Biochemist: How does a nanobody grip a surface where greasy side chains lie among both positive and negative charges? That is the problem posed by this CRISPR-associated RAMP protein of the SSO1426 family, from Clostridia.

The target sequence is: MFDKFENRYIVKGTIVALKPIHIGKGQESMDPTEVDSPVIKDENGRPLIPGSSLKGVLRSFVERVLSSGAFEGYRSCLIVNDEPCVNGDYVKKLKDKYDKDYKKIAEEIYERSCNVCRLFGSNNLAAKLTIKDLNSIDEKTFFDMRDGVGIDRDTGTAKDGKKYNYEITPSGTKFELYMTGDNLDDDDLELLKLCLNVLKNGQISVGGMTSRGLGTIKLIDEKIYKVDKSNLKEYVSNGLSEEMRWNDV

The starting nanobody is: EVQLVESGGGLVQPGRSLTLSCAASGFTVSEYVMTWYRQAPGKQRELVAFIYRDVTYYADSVKGRFTISRDNAKNSIYLQMNSLRPEDTALYYCAARDLNLEDPGFPNEYWGQGTQVTVSS

Predicted complex (target, then binder):
Amino acid sequence: MFDKFENRYIVKGTIVALKPIHIGKGQESMDPTEVDSPVIKDENGRPLIPGSSLKGVLRSFVERVLSSGAFEGYRSCLIVNDEPCVNGDYVKKLKDKYDKDYKKIAEEIYERSCNVCRLFGSNNLAAKLTIKDLNSIDEKTFFDMRDGVGIDRDTGTAKDGKKYNYEITPSGTKFELYMTGDNLDDDDLELLKLCLNVLKNGQISVGGMTSRGLGTIKLIDEKIYKVDKSNLKEYVSNGLSEEMRWNDV
Amino acid sequence: EVQLVESGGGLVQPGRSLTLSCAASGFTVSEYVMTWYRQAPGKQRELVAFIYRDVTYYADSVKGRFTISRDNAKNSIYLQMNSLRPEDTALYYCAARDLNLEDPGFPNEYWGQGTQVTVSS
Repeated sequence: MFDKFENRYIVKGTIVALKPIHIGKGQESMDPTEVDSPVIKDENGRPLIPGSSLKGVLRSFVERVLSSGAFEGYRSCLIVNDEPCVNGDYVKKLKDKYDKDYKKIAEEIYERSCNVCRLFGSNNLAAKLTIKDLNSIDEKTFFDMRDGVGIDRDTGTAKDGKKYNYEITPSGTKFELYMTGDNLDDDDLELLKLCLNVLKNGQISVGGMTSRGLGTIKLIDEKIYKVDKSNLKEYVSNGLSEEMRWNDV
Repeated sequence: EVQLVESGGGLVQPGRSLTLSCAASGFTVSEYVMTWYRQAPGKQRELVAFIYRDVTYYADSVKGRFTISRDNAKNSIYLQMNSLRPEDTALYYCAARDLNLEDPGFPNEYWGQGTQVTVSS
């Protein structure tokens, strides 16, 4: 399955910040002239949404929907309960049974994997869905600064009078979406459509401080393309064309 | 450093065979679309064959005579050219393209320098 080509779905579009976004760099600045918690930026100083951040919130959304029982016949493992659909003991059993038949082992891992892991990947299974880092389309971004209250880690309460500032990417900022799905089956496509619908409806938030109303995004101007064996030569030679558009009815 | 190095070209008589090789370094050929192109004097460069995973493609002019293949252990691709004709005379190029790039219609990401094949009596 991963050494074969059946299809590639390509999703392009624009992500618009409906609310300000804060995706931190993962460490506080030591520069006294910089804000306490800056946002992640590319090498040109433009904001970005890491593809892994978007993929993670989409995965969590699908897990919640499938766990609710809303989609009959679809499976989801419960990552938060440390109950993966494929664990290390199972993988060891497969290796003992099939020895060096790596194709057979991979097939068994796939067949045991839930629908979420099949699409998004797991520790034992490569993802079919890839989301590139989303770079800002805007030529300039005027970052804003907001004041917050520092939380004492030992007490869990606010520190008296202590200001803590953080940088925000302003609402209205636009980012380029580029997603691919390789060798998707009908079940994968249903989950992909679910993800795209929630994005188009503005119901997904990325980054921190969502309890303060930050991070809501919306997908606009989406275009979906399908490449399979019938058009692969044209895709390789000339790139995407309108004849490759995927129109799900 | 990324490199593509073609070899195996030469002068052959019509009806004979040649095998071209393209050795790659700096990337994994199995993850790329690997393509042979050729360019005859005074003509535009044309696609001859490509290989991507389990899919191969051949131009109509070479179908049945040429075979593209890949050896992952040697990180190389080959073009087996049988029943050569004078019109196969060209400079043959190896090229690679990563389909994970946002704009796959861009020119091939990597090119070799080419190897000359001359089919003459």

Structural biologist: All structures here are computed, so every effect on binding is a prediction, not a measurement. Numbering runs sequentially along each chain, without an antibody scheme.

Biochemist: The first step is L99V in CDR3. Leu99 rests against target Tyr235, and its backbone hydrogen-bonds to target Arg8. How does valine fare?

Structural biologist: It comes out behind the start in the prediction. Val99 still touches Tyr235, but its backbone bond moves from Arg8 to that tyrosine. The shorter, beta-branched side chain may seat the loop differently.

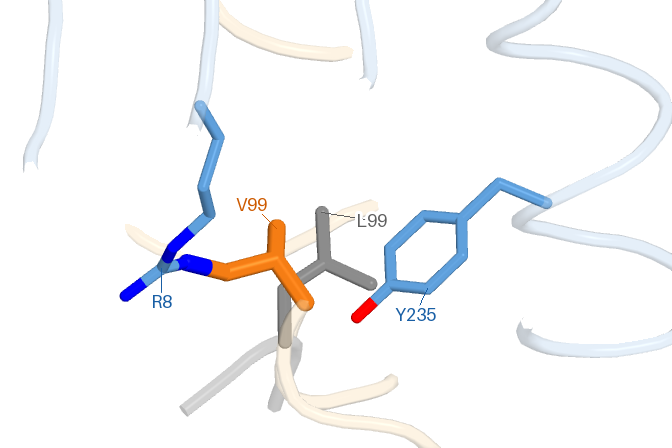
L99V beside target Arg8 and Tyr235, with the old side chain gray, the new one orange and target residues blue. The close-ups each come from a single predicted structure, whose polar contacts are dashed; the description keeps to bonds found in a majority of the models.

Biochemist: What about E109N, where CDR3 has no stable contact with the target?

Structural biologist: Predicted binding is about level. Asn109 finds no partner either, so the start remains the best design so far.

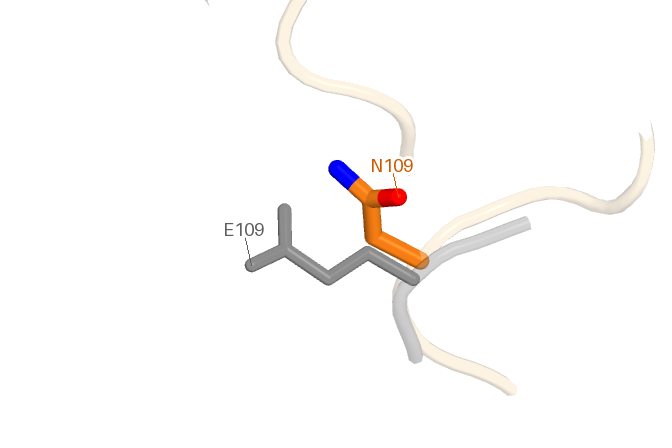
E109N, with no target residue close enough to draw.

Biochemist: Leu101, also in CDR3, only grazes target Lys132. What does L101T do?

Structural biologist: The prediction hardly moves, and leucine stays. Threonine makes no lasting contact, suggesting that the light touch contributes little.

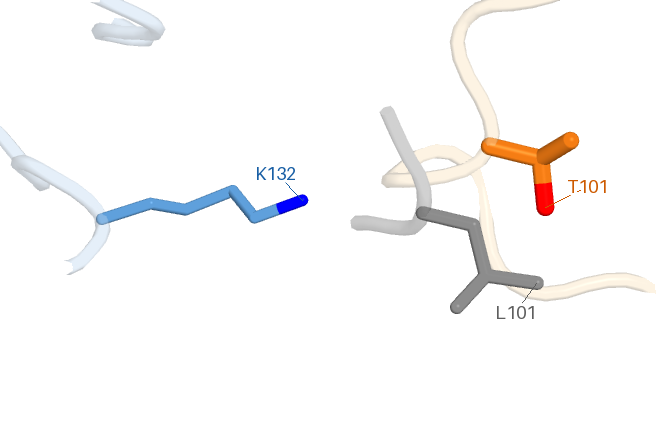
L101T near target Lys132.

Biochemist: In CDR2, Tyr52 lies against target Phe5. And with Y52M?

Structural biologist: That is a poorer predicted binder. Methionine touches target Phe5 and Leu232, but binder Asn100 loses its hydrogen bond to target Arg8. A flexible chain may replace a flat ring imperfectly.

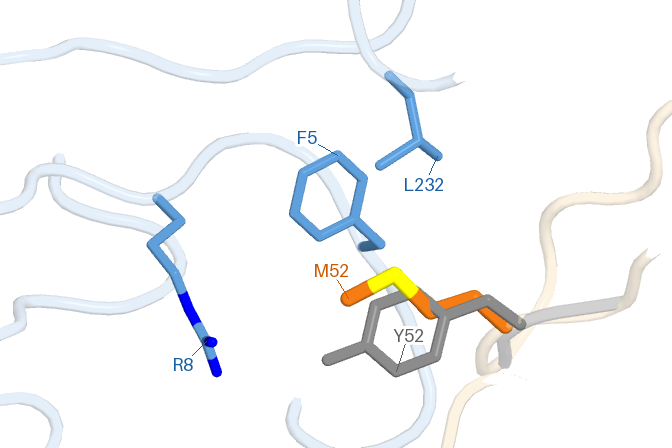
Y52M with target Phe5, Arg8 and Leu232.

Biochemist: F50W enlarges the CDR2 ring that covers Leu232, Lys233 and Val236 on a target helix. Does size matter?

Structural biologist: The two come out roughly even in the prediction, so Phe50 stays. Tryptophan covers the same residues, while binder Tyr52 reaches target Leu232 and binder Asp54 forms a salt bridge with target Lys229. There seems to be room, though the extra contacts bring no clear gain.

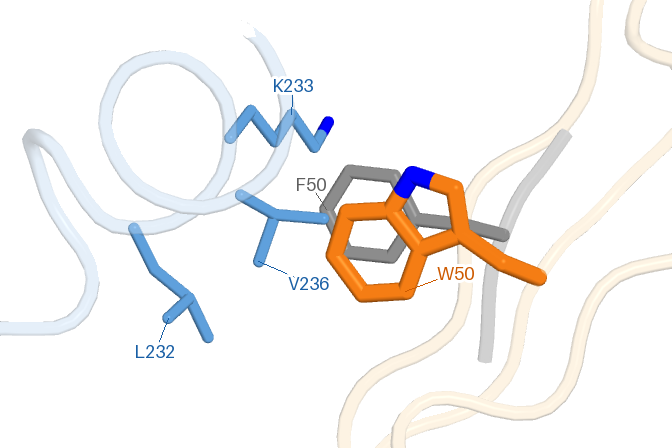
F50W against target Leu232, Lys233 and Val236.

Biochemist: Next is E102D+F106P+E109N in CDR3. Of the old residues, only Glu102 has a steady contact, with target Tyr178.

Structural biologist: This comes out ahead in the prediction and becomes the best design so far. Asp102 trades that contact for a backbone hydrogen bond to target Lys132. Binder Arg97 bonds to the backbone of target Tyr235, and binder Pro107 meets target Asn238. The loop may settle differently, but no single mutation can take the credit.

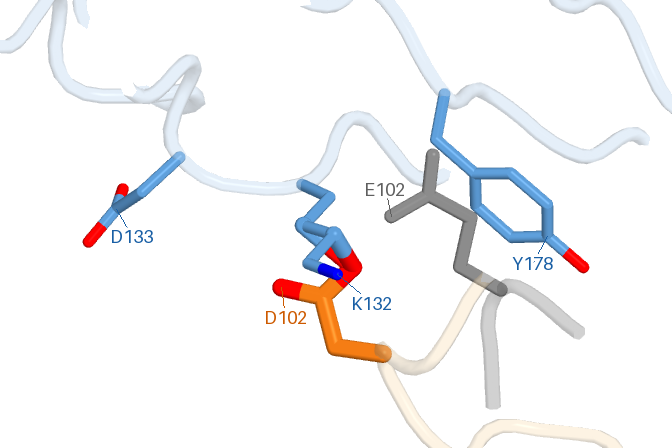
E102D with target Lys132, Asp133 and Tyr178, the old binder laid onto the new pose.

Biochemist: On that background, Y52E puts an acid in place of the ring beside target Phe5. What follows?

Structural biologist: A far poorer predicted binder. The nanobody cannot be placed reliably, so its contacts are unknown. Burying a charge against phenylalanine is plausibly costly.

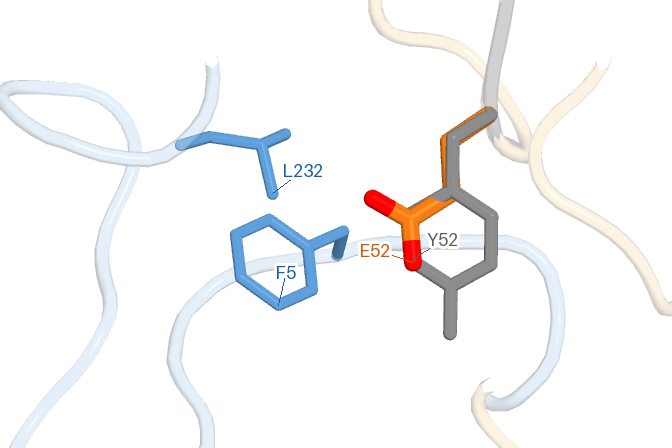
Y52E laid onto the earlier design's pose, near target Phe5 and Leu232.

Biochemist: F50Y adds a hydroxyl to the ring facing target Leu232, Lys233 and Val236. How does it compare?

Structural biologist: It falls behind in the prediction. Tyrosine keeps the packing and hydrogen-bonds to the backbone of target Lys233, and binder Tyr57 also bonds to that lysine. These contacts do not explain the loss.

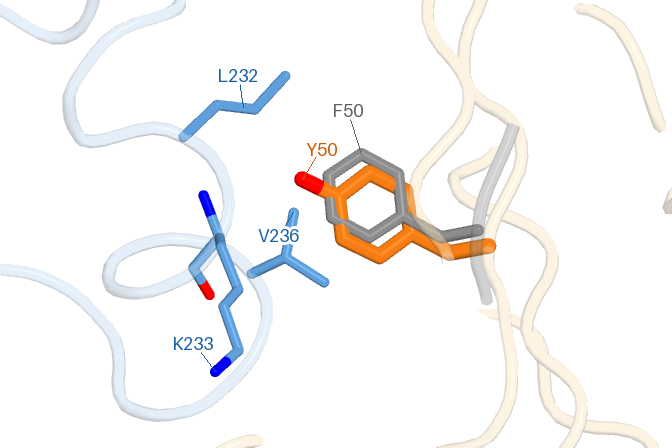
F50Y against target Leu232, Lys233 and Val236.

Biochemist: And Y52V, swapping the ring on target Phe5 for something small and greasy?

Structural biologist: Valine makes a poorer predicted binder. It only brushes target Phe5 and Leu232, and binder Arg97 loses its hydrogen bond, although contacts appear elsewhere. Taken with methionine and glutamate, this suggests that the position needs tyrosine's broad ring.

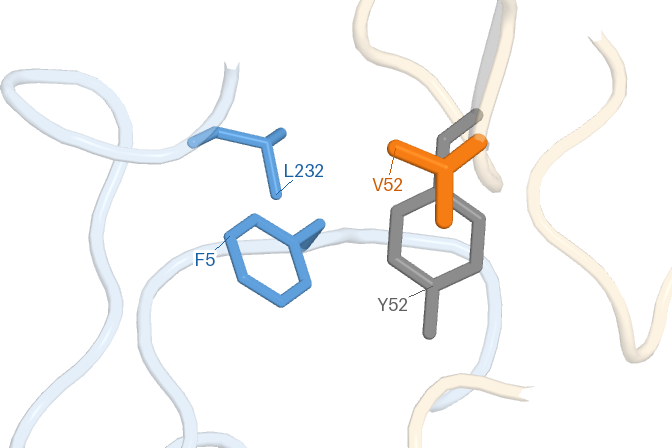
Y52V near target Phe5 and Leu232.

Biochemist: L99R puts a positive charge where leucine meets target Arg8 and Tyr235. What happens?

Structural biologist: In the prediction it comes out behind. Arg99 lies against target Arg8, where like charges probably repel. As with valine, the backbone bond shifts to target Tyr235, and neighboring CDR3 contacts rearrange.

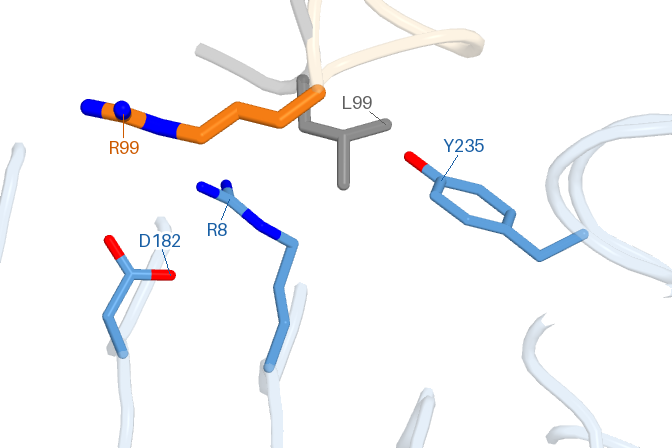
L99R with target Arg8, Asp182 and Tyr235.

Biochemist: F50G+L99R+N100L combines that mutation with removing the ring on the target helix and the asparagine bonded to target Arg8.

Structural biologist: The combination lands far behind in the prediction, with no trustworthy binding geometry. Lost packing, a lost hydrogen bond and repulsion could all contribute, but their shares cannot be separated.

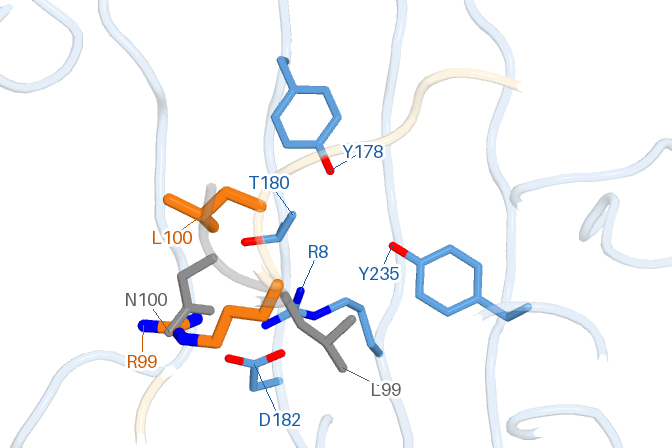
N100L and L99R with target Arg8, Tyr178, Asp182 and Tyr235.

Biochemist: Arg53 in CDR2 lies along target Asp3, Lys4 and Phe5, bonds to the Lys4 backbone and forms a salt bridge with target Asp182. What does R53E do?

Structural biologist: It gives a far poorer predicted binder. Glutamate keeps the packing and backbone bond, but the salt bridge disappears, and binder Pro107 leaves target Asn238. Facing Asp182 with another acid is the likely problem.

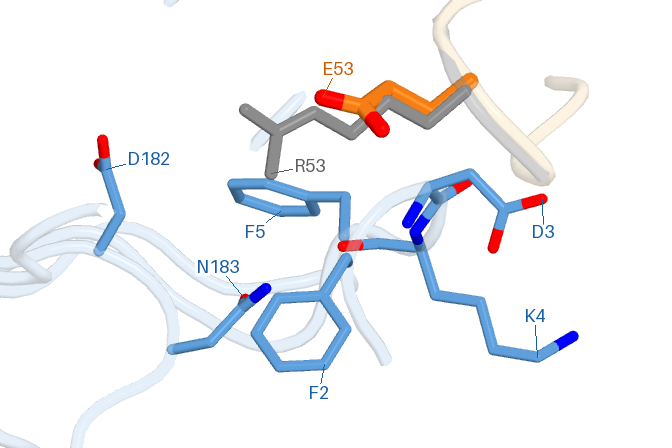
R53E with target Asp3, Lys4, Phe5 and Asp182.

Biochemist: The best design so far is still E102D+F106P+E109N. Its Asp102 has just the backbone bond to target Lys132. What about D102R?

Structural biologist: That is a better predicted binder, and it is carried forward. Arginine lies against target Lys132 and Tyr178, hydrogen-bonds to the backbone of target Asp133 and forms a salt bridge with target Glu176. Binder Asn100 and Asp103 gain bonds, while binder Arg97 and Pro107 lose contacts. Arginine's reach and charge probably suit this aromatic and acidic patch.

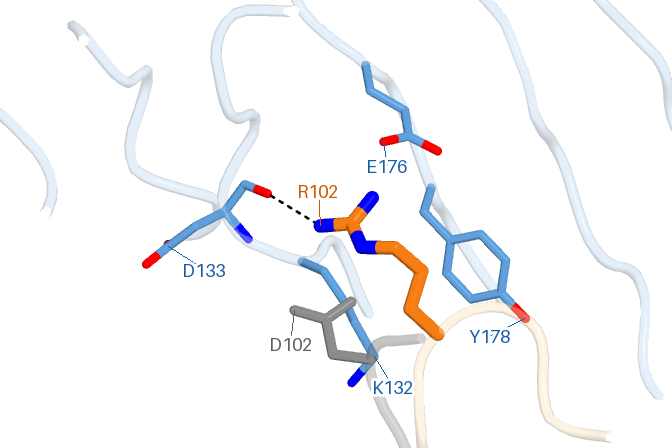
D102R with target Lys132, Asp133, Glu176 and Tyr178.

Biochemist: Asp103 in CDR3 now pairs with target Lys12 and makes a backbone bond to target Tyr178, but sits near the like charge of target Glu176. How does D103L fare?

Structural biologist: It comes out far behind in the prediction. Leucine loses both bonds and rests on target Tyr235, while binder Pro106 leaves target Ser237 and Asn238. Aspartate's polar links apparently outweigh any repulsion.

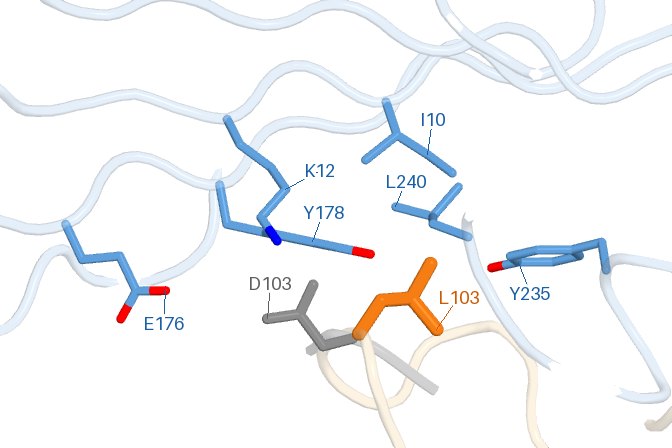
D103L with target Lys12, Glu176, Tyr178 and Tyr235.

Biochemist: And P107E, at a CDR3 proline that now has no steady target contact?

Structural biologist: It comes out ahead in the prediction and is kept. Glu107 has no stable partner either, and binder Pro106 loses its touch on target Ser237, so the contacts leave the gain unexplained.

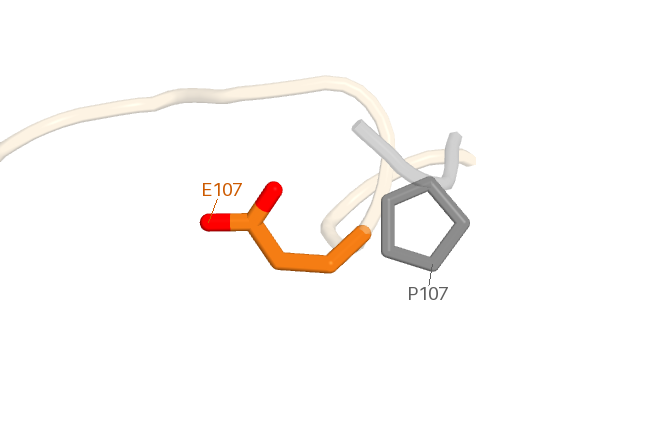
P107E, with no target residue close enough to draw.

Biochemist: Which design is best overall?

Structural biologist: The one carrying E102R+F106P+P107E+E109N. It is a far better predicted binder than the start, with a confidently modeled interface.

Its sequence is: EVQLVESGGGLVQPGRSLTLSCAASGFTVSEYVMTWYRQAPGKQRELVAFIYRDVTYYADSVKGRFTISRDNAKNSIYLQMNSLRPEDTALYYCAARDLNLRDPGPENNYWGQGTQVTVSS

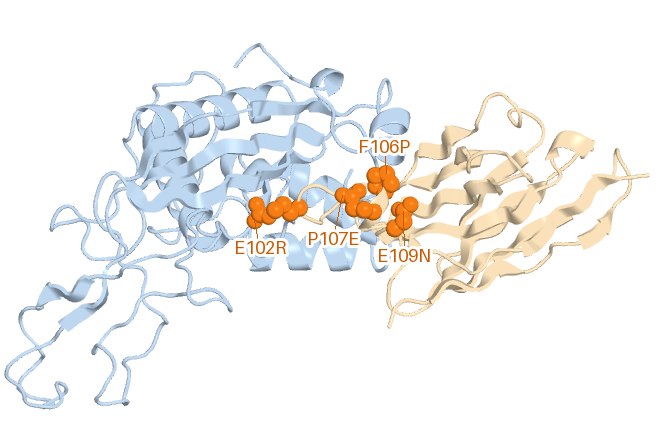
The whole final complex, target pale blue and binder pale orange, with side chains that differ from the start as orange spheres.

Biochemist: So what does this target want from a binder?

Structural biologist: In CDR2, the predictions favor phenylalanine or tryptophan at 50 against the target helix, Tyr52 on target Phe5, and positive Arg53 opposite target Asp182. In CDR3, they favor Leu99 on target Tyr235, long, positive Arg102 by target Glu176, and acidic Asp103 by target Lys12. Glutamate is preferred to proline at binder position 107, for unclear reasons. Binder Val33, Asp54, Val55, Tyr57 and Asn100 also line the interface, though none is varied alone.

The predictions disfavor giving the binder an acid at 52 or 53, methionine or valine at 52, tyrosine at 50, valine or arginine at 99, or leucine at 103.